The target is a thioesterase domain-containing protein from Alphaproteobacteria, possibly a single domain of it.

Target sequence: MSTSLHNFMRQTVENLPHCKKLGLRFEGLSQGQGCMFLQPRAELVCNKEKNLLHSAIVTTLLDTLCGTVASSVYPEGRTVATLDLRLDHLRSIKGDQTLYGRAECFHFNEDVAYVRSWAWQGDESHKIATATGTFKTNGTFQLQLDGESS

Starting minibinder: GYTVRIRMDNGEEIEIKSEVPSPDPEEIFEAILEYMEEVADEEDPDLFSILYYALINIILQLLNN

Folding the sequences together gives this model.
Amino acid sequence: MSTSLHNFMRQTVENLPHCKKLGLRFEGLSQGQGCMFLQPRAELVCNKEKNLLHSAIVTTLLDTLCGTVASSVYPEGRTVATLDLRLDHLRSIKGDQTLYGRAECFHFNEDVAYVRSWAWQGDESHKIATATGTFKTNGTFQLQLDGESS
Amino acid sequence: GYTVRIRMDNGEEIEIKSEVPSPDPEEIFEAILEYMEEVADEEDPDLFSILYYALINIILQLLNN
């Protein structure tokens, strides 16, 4: 199966209700690494006078991205839950610029993955937020075929 | 047909039946999407989060093959 099929499936995931509501899209996704972005929209602005997005937008982006990256290190089909996400808000989120996030898993074991991440607008060196998170595996994915012995 | 099972550590299990005979990862992906649409009215964010990770894992498995 080709890279084009993978791109189609990623685009499909981007249209899920929670991703579509915020406009979350993947710029890149591989095992242990990922990059997401969103384009600001008027419905995401919480301060119209200063044209700022609510800080929860970057929290949601980084939690989603970190969880996705955490899940990506378990090739056996593991789902994850956030145990902890420590986020430092560094700058306001402007309502007229693309918001980017990047994450990498820097350690994992059978049960827990550790991910660090950061968000920016414009120049990547000027961080909007940074986050470090721990993610616990909380489920498995299984395919069972009709008629197979268990 | 096929059954896709997502088992949680607390013993709970999500079961999605597919009526098509092929065990092709594309079909599993579509079955999960159809299930998400069938249960959309329940508005259960924990359920959608679990299904999201299942879709992501299928995509990543395809990348690794």
């Amino acid at each position: 199966m080709s890279t084009s099929l993978h791109n189609f499936m990623r685009q499909t995931v981007e249209n899920l209700p929670h991703c579509k509501k915020l406009g979350l899209r993947f710029e890149g996704l591989s095992q242990g690494q990922g990059c997401m972005f969103l384009q600001p929209r008027a419905e995401l602005v919480c301060n119209k006078e200063k044209n700022l997005l609510h800080s929860a937008i970057v929290t949601t982006l980084l939690d989603t991205l970190c969880g996705t990256v955490a899940s990506s290190v378990y090739p056996e089909g593991r789902t994850v839950a956030t145990l902890d996400l420590r986020l430092d808000h560094l700058r306001s989120i402007k309502g007229d610029q693309t918001l980017y996030g990047r994450a990498e898993c820097f350690h994992f074991n059978e049960d827990v993955a550790y991910v660090r991440s950061w968000a920016w607008q414009g120049d990547e060196s000027h961080k909007i937020a940074t986050a470090t998170g721990t993610f616990k595996t909380n489920g498995t994915f299984q395919l069972q075929l009709d008629g197979e012995s268990s | 047909g096929y059954t896709v099972r997502i088992r949680m550590d607390n013993g709970e299990e999500i079961e999605i039946k597919s009526e098509v005979p092929s065990p092709d990862p594309e079909e599993i992906f579509e079955a999960i999407l159809e299930y998400m649409e069938e249960v959309a009215d329940e508005e259960d964010p924990d359920l959608f989060s679990i299904l999201y990770y299942a879709l992501i894992n299928i995509i990543l498995q395809l990348l690794n093959n």

All structures and binding effects described here are computed predictions, not measurements.

Asp24Thr changes a binder loop residue that has no lasting contact with the target. The mutant underperforms in silico against the template (the best design so far, here the starting one) and is dropped. It cannot be placed reliably on the target. Contacts do not explain this, though the aspartate may help shape the binder's own fold.

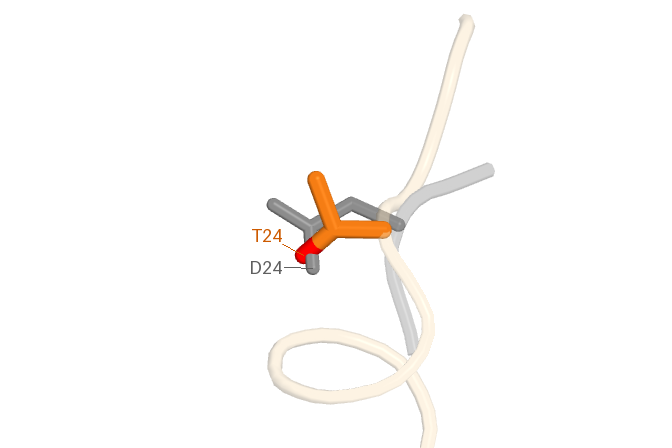
Asp24Thr, with no target residue near enough to draw; close-ups show old side chains in gray, new ones in orange and target residues in blue. Each close-up shows one of several predicted models, with close polar atoms joined by dashes; the text follows the consensus of the predictions, so the two can differ.

Arg7Lys falls in the binder's first strand, where Arg7 shares a backbone hydrogen bond with target Thr140. This mutant ranks worse, and its binding mode is uncertain. Lysine keeps both the charge and the backbone groups, so the cause is unclear.

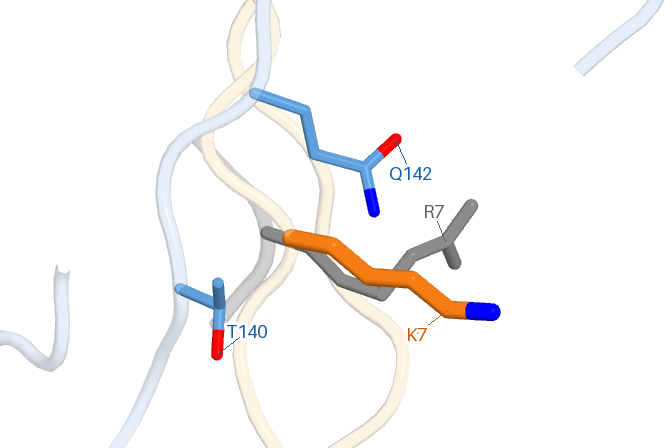
Arg7Lys beside target Thr140 and Gln142.

Thr3Leu+Pro23Ala replaces a strand residue whose backbone pairs with target Gln144 and a loop proline that rests against target Leu145. The pair comes out far behind in the prediction, with no dependable model of the complex. Threonine favors strands and proline stiffens loops, so either loss could loosen this end of the binder.

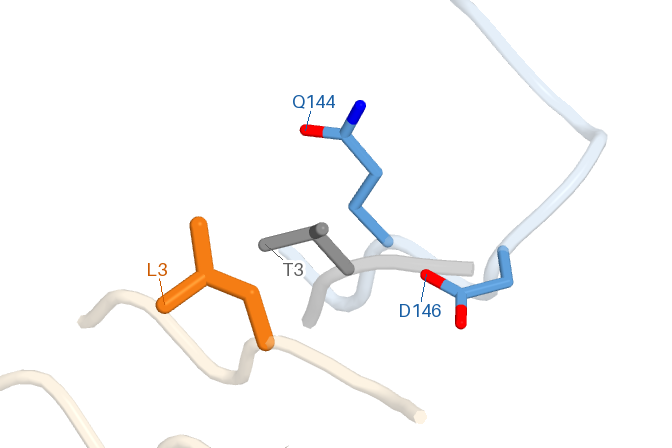
Thr3Leu with target Gln144 and Asp146.

Ile32Leu, in the first helix, alters a residue that makes no consistent target contact. It is expected to reduce affinity, so the template stays. No clear binding mode emerges; perhaps the different branching disturbs the binder's core.

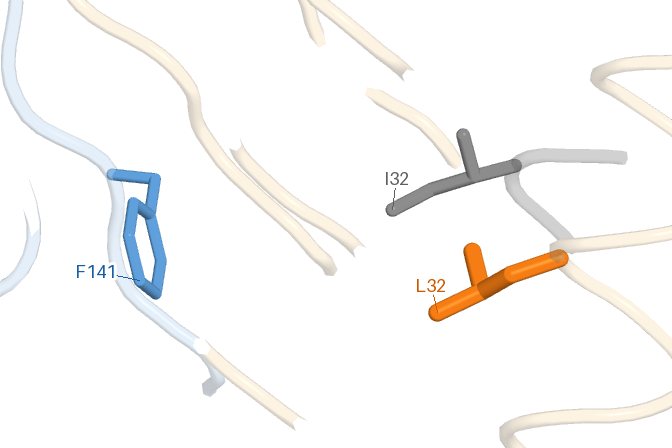
Ile32Leu near target Phe141.

Arg7Ile+Lys17Glu+Ile59Phe combines changes in the first strand, a loop and the second helix. Arg7 pairs with target Thr140, Lys17 is out of contact, and Ile59 lies against target Met9. The mutant outperforms the template in silico and replaces it. Phe59 reaches target Met1, Leu5, Met9 and Leu29, a hydrophobic patch that suits a large ring, while Glu17 remains out of contact. Ile7 pairs with target Gln142 and leans on Gln144, so the strand pairing has slid by two residues. Binder Val4 and Asp9 also gain contacts with target Leu145 and Gly139, respectively. Both the ring and the new pairing may help, but neither is tested alone.

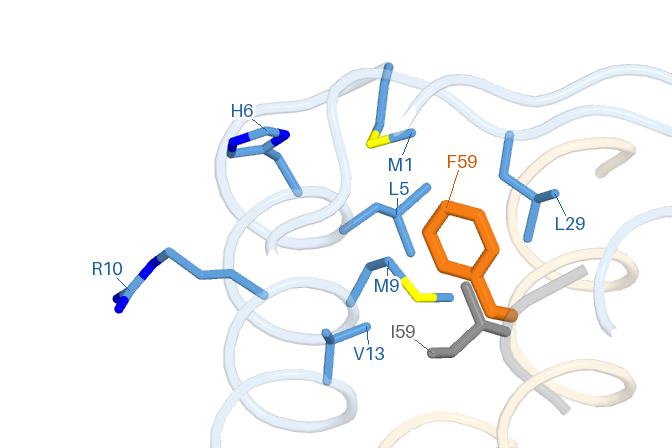
Ile59Phe among target residues including Met1, Leu5, Met9 and Leu29.

Leu60Met changes a second-helix residue seated against target Leu29, Ser30 and Ser72. It ranks far worse. Methionine keeps those neighbors and adds target Gln31, but elsewhere binder Tyr52 loses target Thr12, Tyr53 loses target Phe141, and Gly1 loses a backbone hydrogen bond. The site probably favors leucine's particular shape, with a longer chain unsettling the fit.

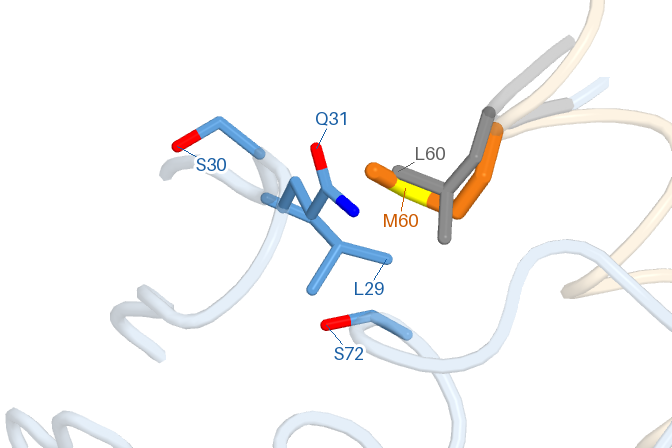
Leu60Met with target Leu29, Ser30, Gln31 and Ser72.

In Met8Thr+Phe29Leu+Glu37Asp, the strand methionine had covered target Gly139 and Phe141, while the first-helix residues had met target Phe8 (Phe29) and hydrogen-bonded to target Asn15 (Glu37). The prediction puts this mutant behind the template. Leu29 still reaches Phe8, but Thr8 only grazes target Thr140 and Phe141, and Asp37 loses the hydrogen bond. Shorter side chains probably leave gaps, though the blame cannot be divided.

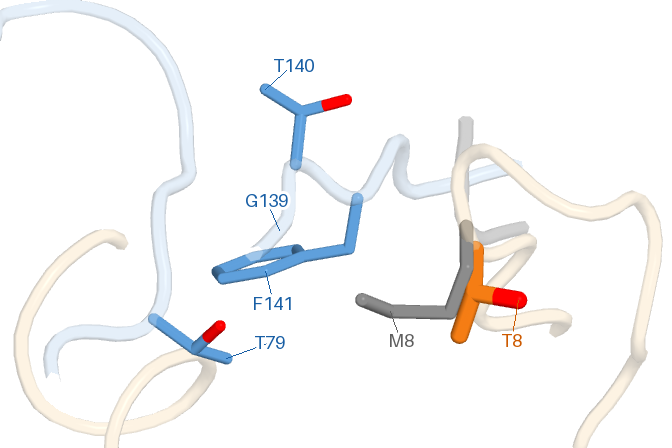
Met8Thr with target Thr79, Gly139, Thr140 and Phe141.

Glu26Ala+Leu33Ile+Glu37Asp lies entirely in the first helix. Glu26 brushes target Ser4 and Phe8, Leu33 rests on target Gln11, and Glu37 bonds to target Asn15. The combination is expected to reduce affinity. All three replacements make only faint contact, and binder Met36 loses target Leu16, suggesting that this helix needs enough reach to meet the target helix opposite.

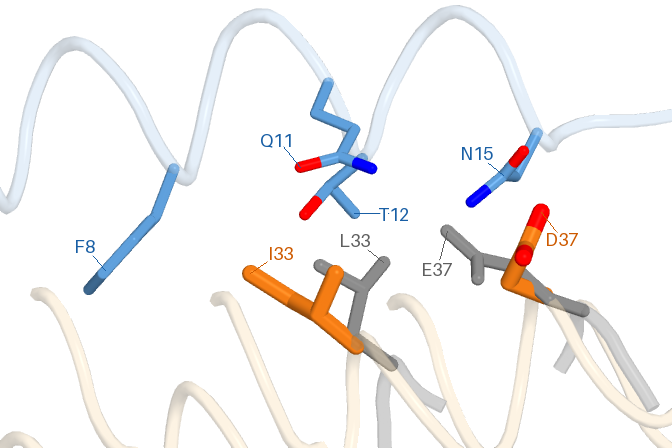
Leu33Ile and Glu37Asp facing target Phe8, Gln11, Thr12 and Asn15.

Asp9Tyr+Phe48Val+Ile56Gln involves a loop aspartate that hydrogen-bonds to the backbone of target Thr140, and two second-helix residues: Phe48 touches target Pro17, and Ile56 sits among target Met9, Phe26, Leu29 and Thr68. The mutant underperforms by a wide margin in silico and cannot be positioned with confidence. A polar amide in that largely hydrophobic pocket is a plausible cause, as is either of the other changes.

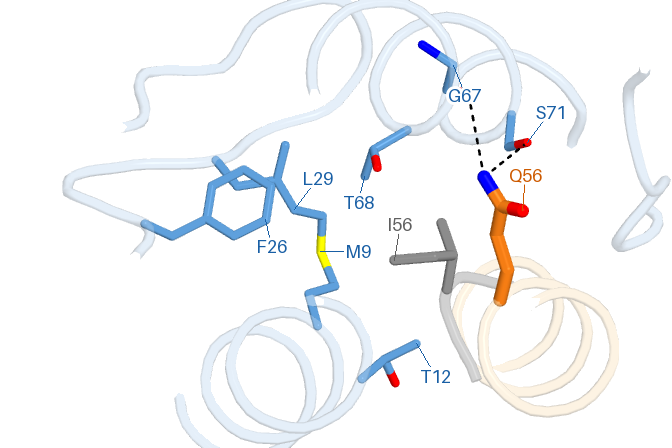
Ile56Gln amid target residues including Met9, Phe26, Leu29 and Thr68.

Asn57Tyr, in the second helix, replaces a small polar residue that contacts target Phe141. It comes out ahead in the prediction and becomes the template. Tyrosine keeps Phe141 and extends to target Glu76 and Gly77. Its ring likely bridges the target's loop and strand, taking advantage of the flat surface a glycine offers.

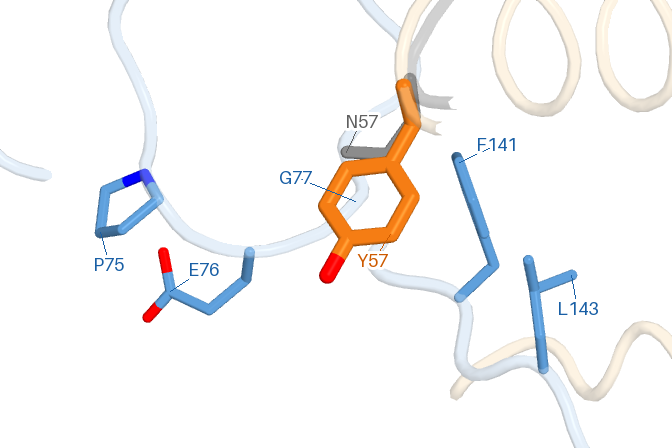
Asn57Tyr with target residues including Glu76, Gly77 and Phe141.

Arg5Met+Phe48Glu changes a strand arginine, which pairs with target Gln144 and forms a salt bridge with Asp146, along with the ring that touches target Pro17. The mutant ranks worse. Glu48 still meets Pro17, but the salt bridge is gone and the binder shifts. Met5 now pairs with target Gln142, as Arg5 did in the starting design, and binder Met8 loses target Phe141. The positive charge may help hold the newer strand alignment, although Glu48 could also contribute to the decline.

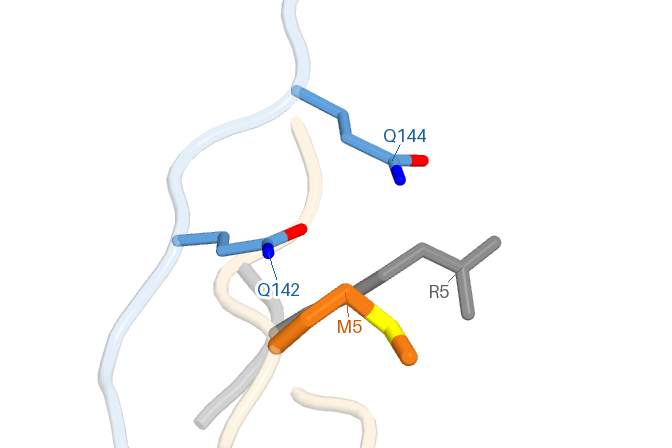
Arg5Met with target Gln142 and Gln144, the old binder overlaid on the new pose.

Leu62Ile+Leu63Gln sits at the end of the second helix, where Leu62 contacts target Leu5 and Leu63 skims target Met1 and Leu29. The pair is expected to enhance affinity and is carried forward. Ile62 meets Met1, and Gln63 hydrogen-bonds to the backbone of Leu29, though binder Met36 loses its contact with target Leu16. Trading a poorly buried leucine for a polar partner may explain the gain, but the two mutations are not separated.

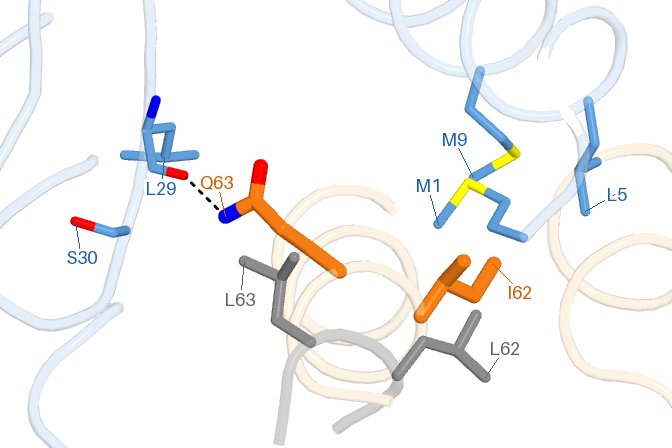
Leu62Ile and Leu63Gln with target Met1, Leu5, Met9, Leu29 and Ser30.

Glu30Asp+Ile50Val+Leu55Asp spans both helices. Glu30 lies against target Phe8, Ile50 just reaches target Thr79, and Leu55 has no persistent target contact. This mutant falls far behind in the prediction, and no trustworthy complex results. A charge at position 55, within a hydrophobic stretch of helix, might disrupt the fold, and the other two side chains are shortened as well.

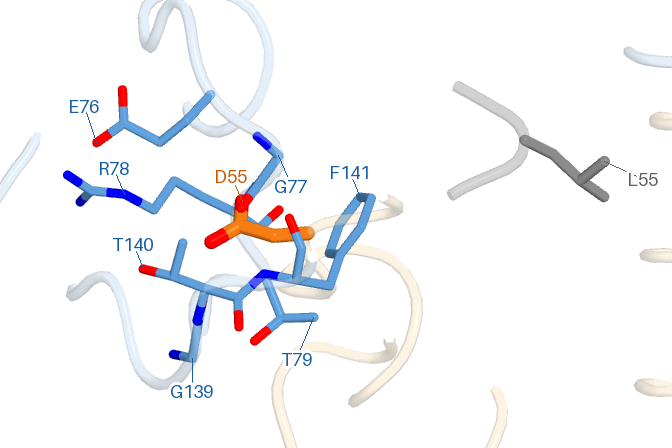
Leu55Asp overlaid on the earlier design's pose, with target residues including Arg78, Thr79 and Phe141.

Met8Leu+Ser22Met alters the strand residue covering target Gly139 and Phe141, plus a loop serine that is out of contact. It ranks far worse. Met22 makes no contact either, Leu8 keeps only Phe141, and binder Asp9 stops nestling against target Thr140. As with threonine earlier, methionine's reach may be what is missing, though neither replacement is tested alone.

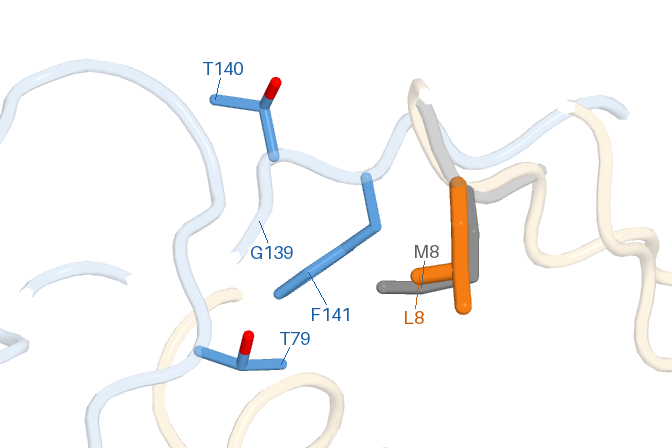
Met8Leu with target Thr79, Gly139, Thr140 and Phe141.

Ile28Trp enlarges a first-helix residue that touches target Leu145. In silico, it underperforms the template. Tryptophan adds target Leu143, but binder Ile62 loses target Met1. The bulky ring may nudge the helices out of position, outweighing its extra contact.

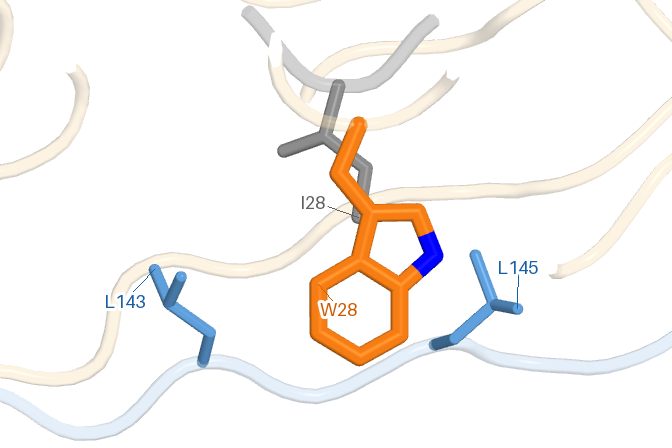
Ile28Trp with target Leu143 and Leu145.

Arg5Lys+Leu33His changes the salt-bridge partner of target Asp146 and a first-helix leucine now resting on target Thr12. The mutant ranks about level with the template, which is retained. Lys5 preserves the salt bridge and the backbone pairing with target Gln144, while His33 meets target Phe8 and Gln11, and some second-helix contacts rearrange. This fits the idea that charge matters more at position 5 than arginine itself.

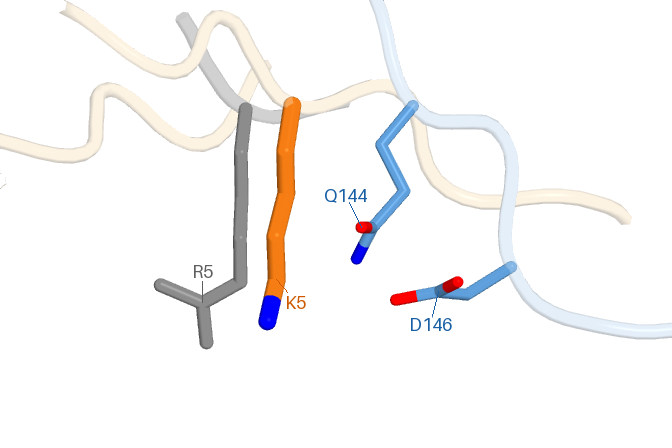
Arg5Lys with target Gln144 and Asp146.

Asp9Leu+Gln61Phe replaces the loop residue hydrogen-bonded to target Thr140 and a second-helix glutamine that brushes target Pro75. A large reduction in affinity is expected. Leu9 stays against target Gly139 and Thr140 but forms neither of aspartate's hydrogen bonds, and Phe61 finds no lasting partner. Losing this polar anchor is a likely cause, consistent with the mutant carrying Asp9Tyr, but an unused hydrophobic ring may cost something too.

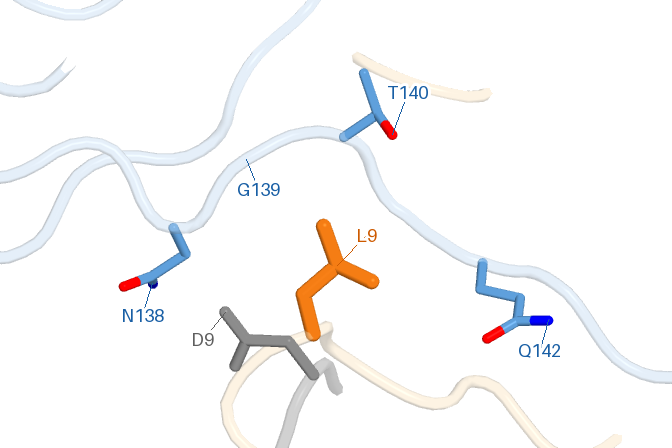
Asp9Leu with target Asn138, Gly139, Thr140 and Gln142.

Met36Tyr+Leu60Ile takes a first-helix residue in faint contact with target Leu16 and the leucine seated at target Leu29, Ser30 and Ser72. The prediction places it far behind, without a reliable binding mode. Isoleucine's branching may misfit a site that also disfavors methionine, or the tyrosine may crowd its surroundings.

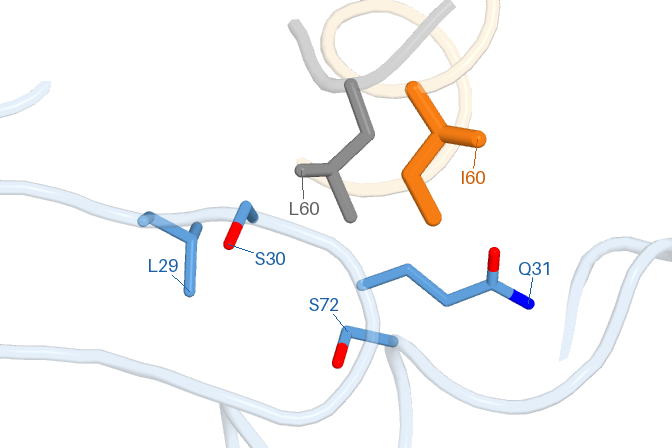
Leu60Ile overlaid on the earlier design's pose, with target Leu29, Ser30, Gln31 and Ser72.

Arg5Trp+Tyr57Leu+Leu60Lys changes the partner of target Asp146, the ring spanning target Glu76, Gly77 and Phe141, and the leucine beside target Leu29. It ranks far worse, and its placement is uncertain. Removing a salt bridge, shrinking the ring and putting a charge in leucine's site could each be responsible.

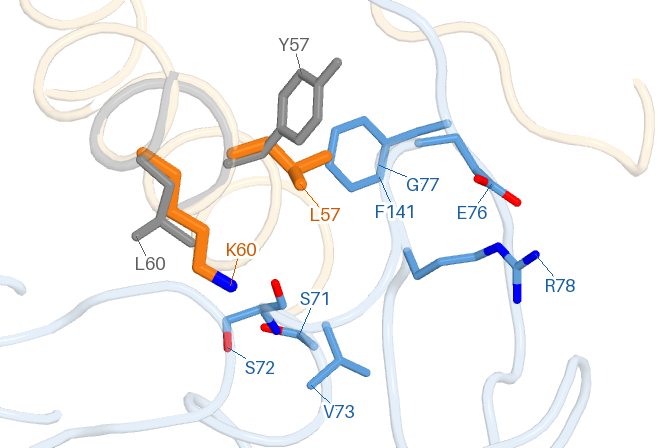
Tyr57Leu and Leu60Lys overlaid on the earlier design's pose, with target residues including Ser72, Glu76, Gly77 and Phe141.

The best design overall carries Arg7Ile+Lys17Glu+Asn57Tyr+Ile59Phe+Leu62Ile+Leu63Gln. It ranks far better than the starting binder, and its interface is predicted with confidence.

Final sequence: GYTVRIIMDNGEEIEIESEVPSPDPEEIFEAILEYMEEVADEEDPDLFSILYYALIYIFLQIQNN

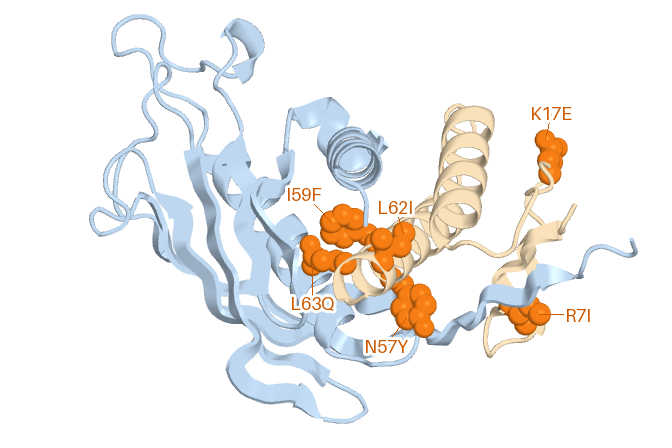
The final complex, with the target in pale blue, the binder in pale orange and side chains that differ from the start as orange spheres.

The predictions favor a binder that pairs a strand with the target's Thr140–Asp146 stretch and lays a largely hydrophobic helix alongside. In the strand region, binder Thr3, Arg5, Ile7 and Asp9 supply the backbone hydrogen bonds. Position 5 appears to need a positive charge for target Asp146, position 8 methionine's reach across target Gly139 and Phe141, and position 9 a polar group for the backbone of target Thr140.

In the binder's second helix, Tyr52 hydrogen-bonds to target Thr68, Tyr53 covers target Ser71, Thr79 and Val80, and Ile56 fills the pocket by target Phe26 and Leu29. The clearest single-residue preferences are tyrosine over asparagine at 57 and leucine over methionine at 60. Phenylalanine at 59, against target Met9 and Leu29, and glutamine at 63, bonding to the Leu29 backbone, are favored as parts of combinations.

The predictions argue against replacing Leu60, adding tryptophan's bulk at 28 and, less directly, shortening the first helix's contact residues or making positions 55 and 56 polar. Even modest changes away from the contacts, as at binder positions 24 and 32, can lower predicted affinity.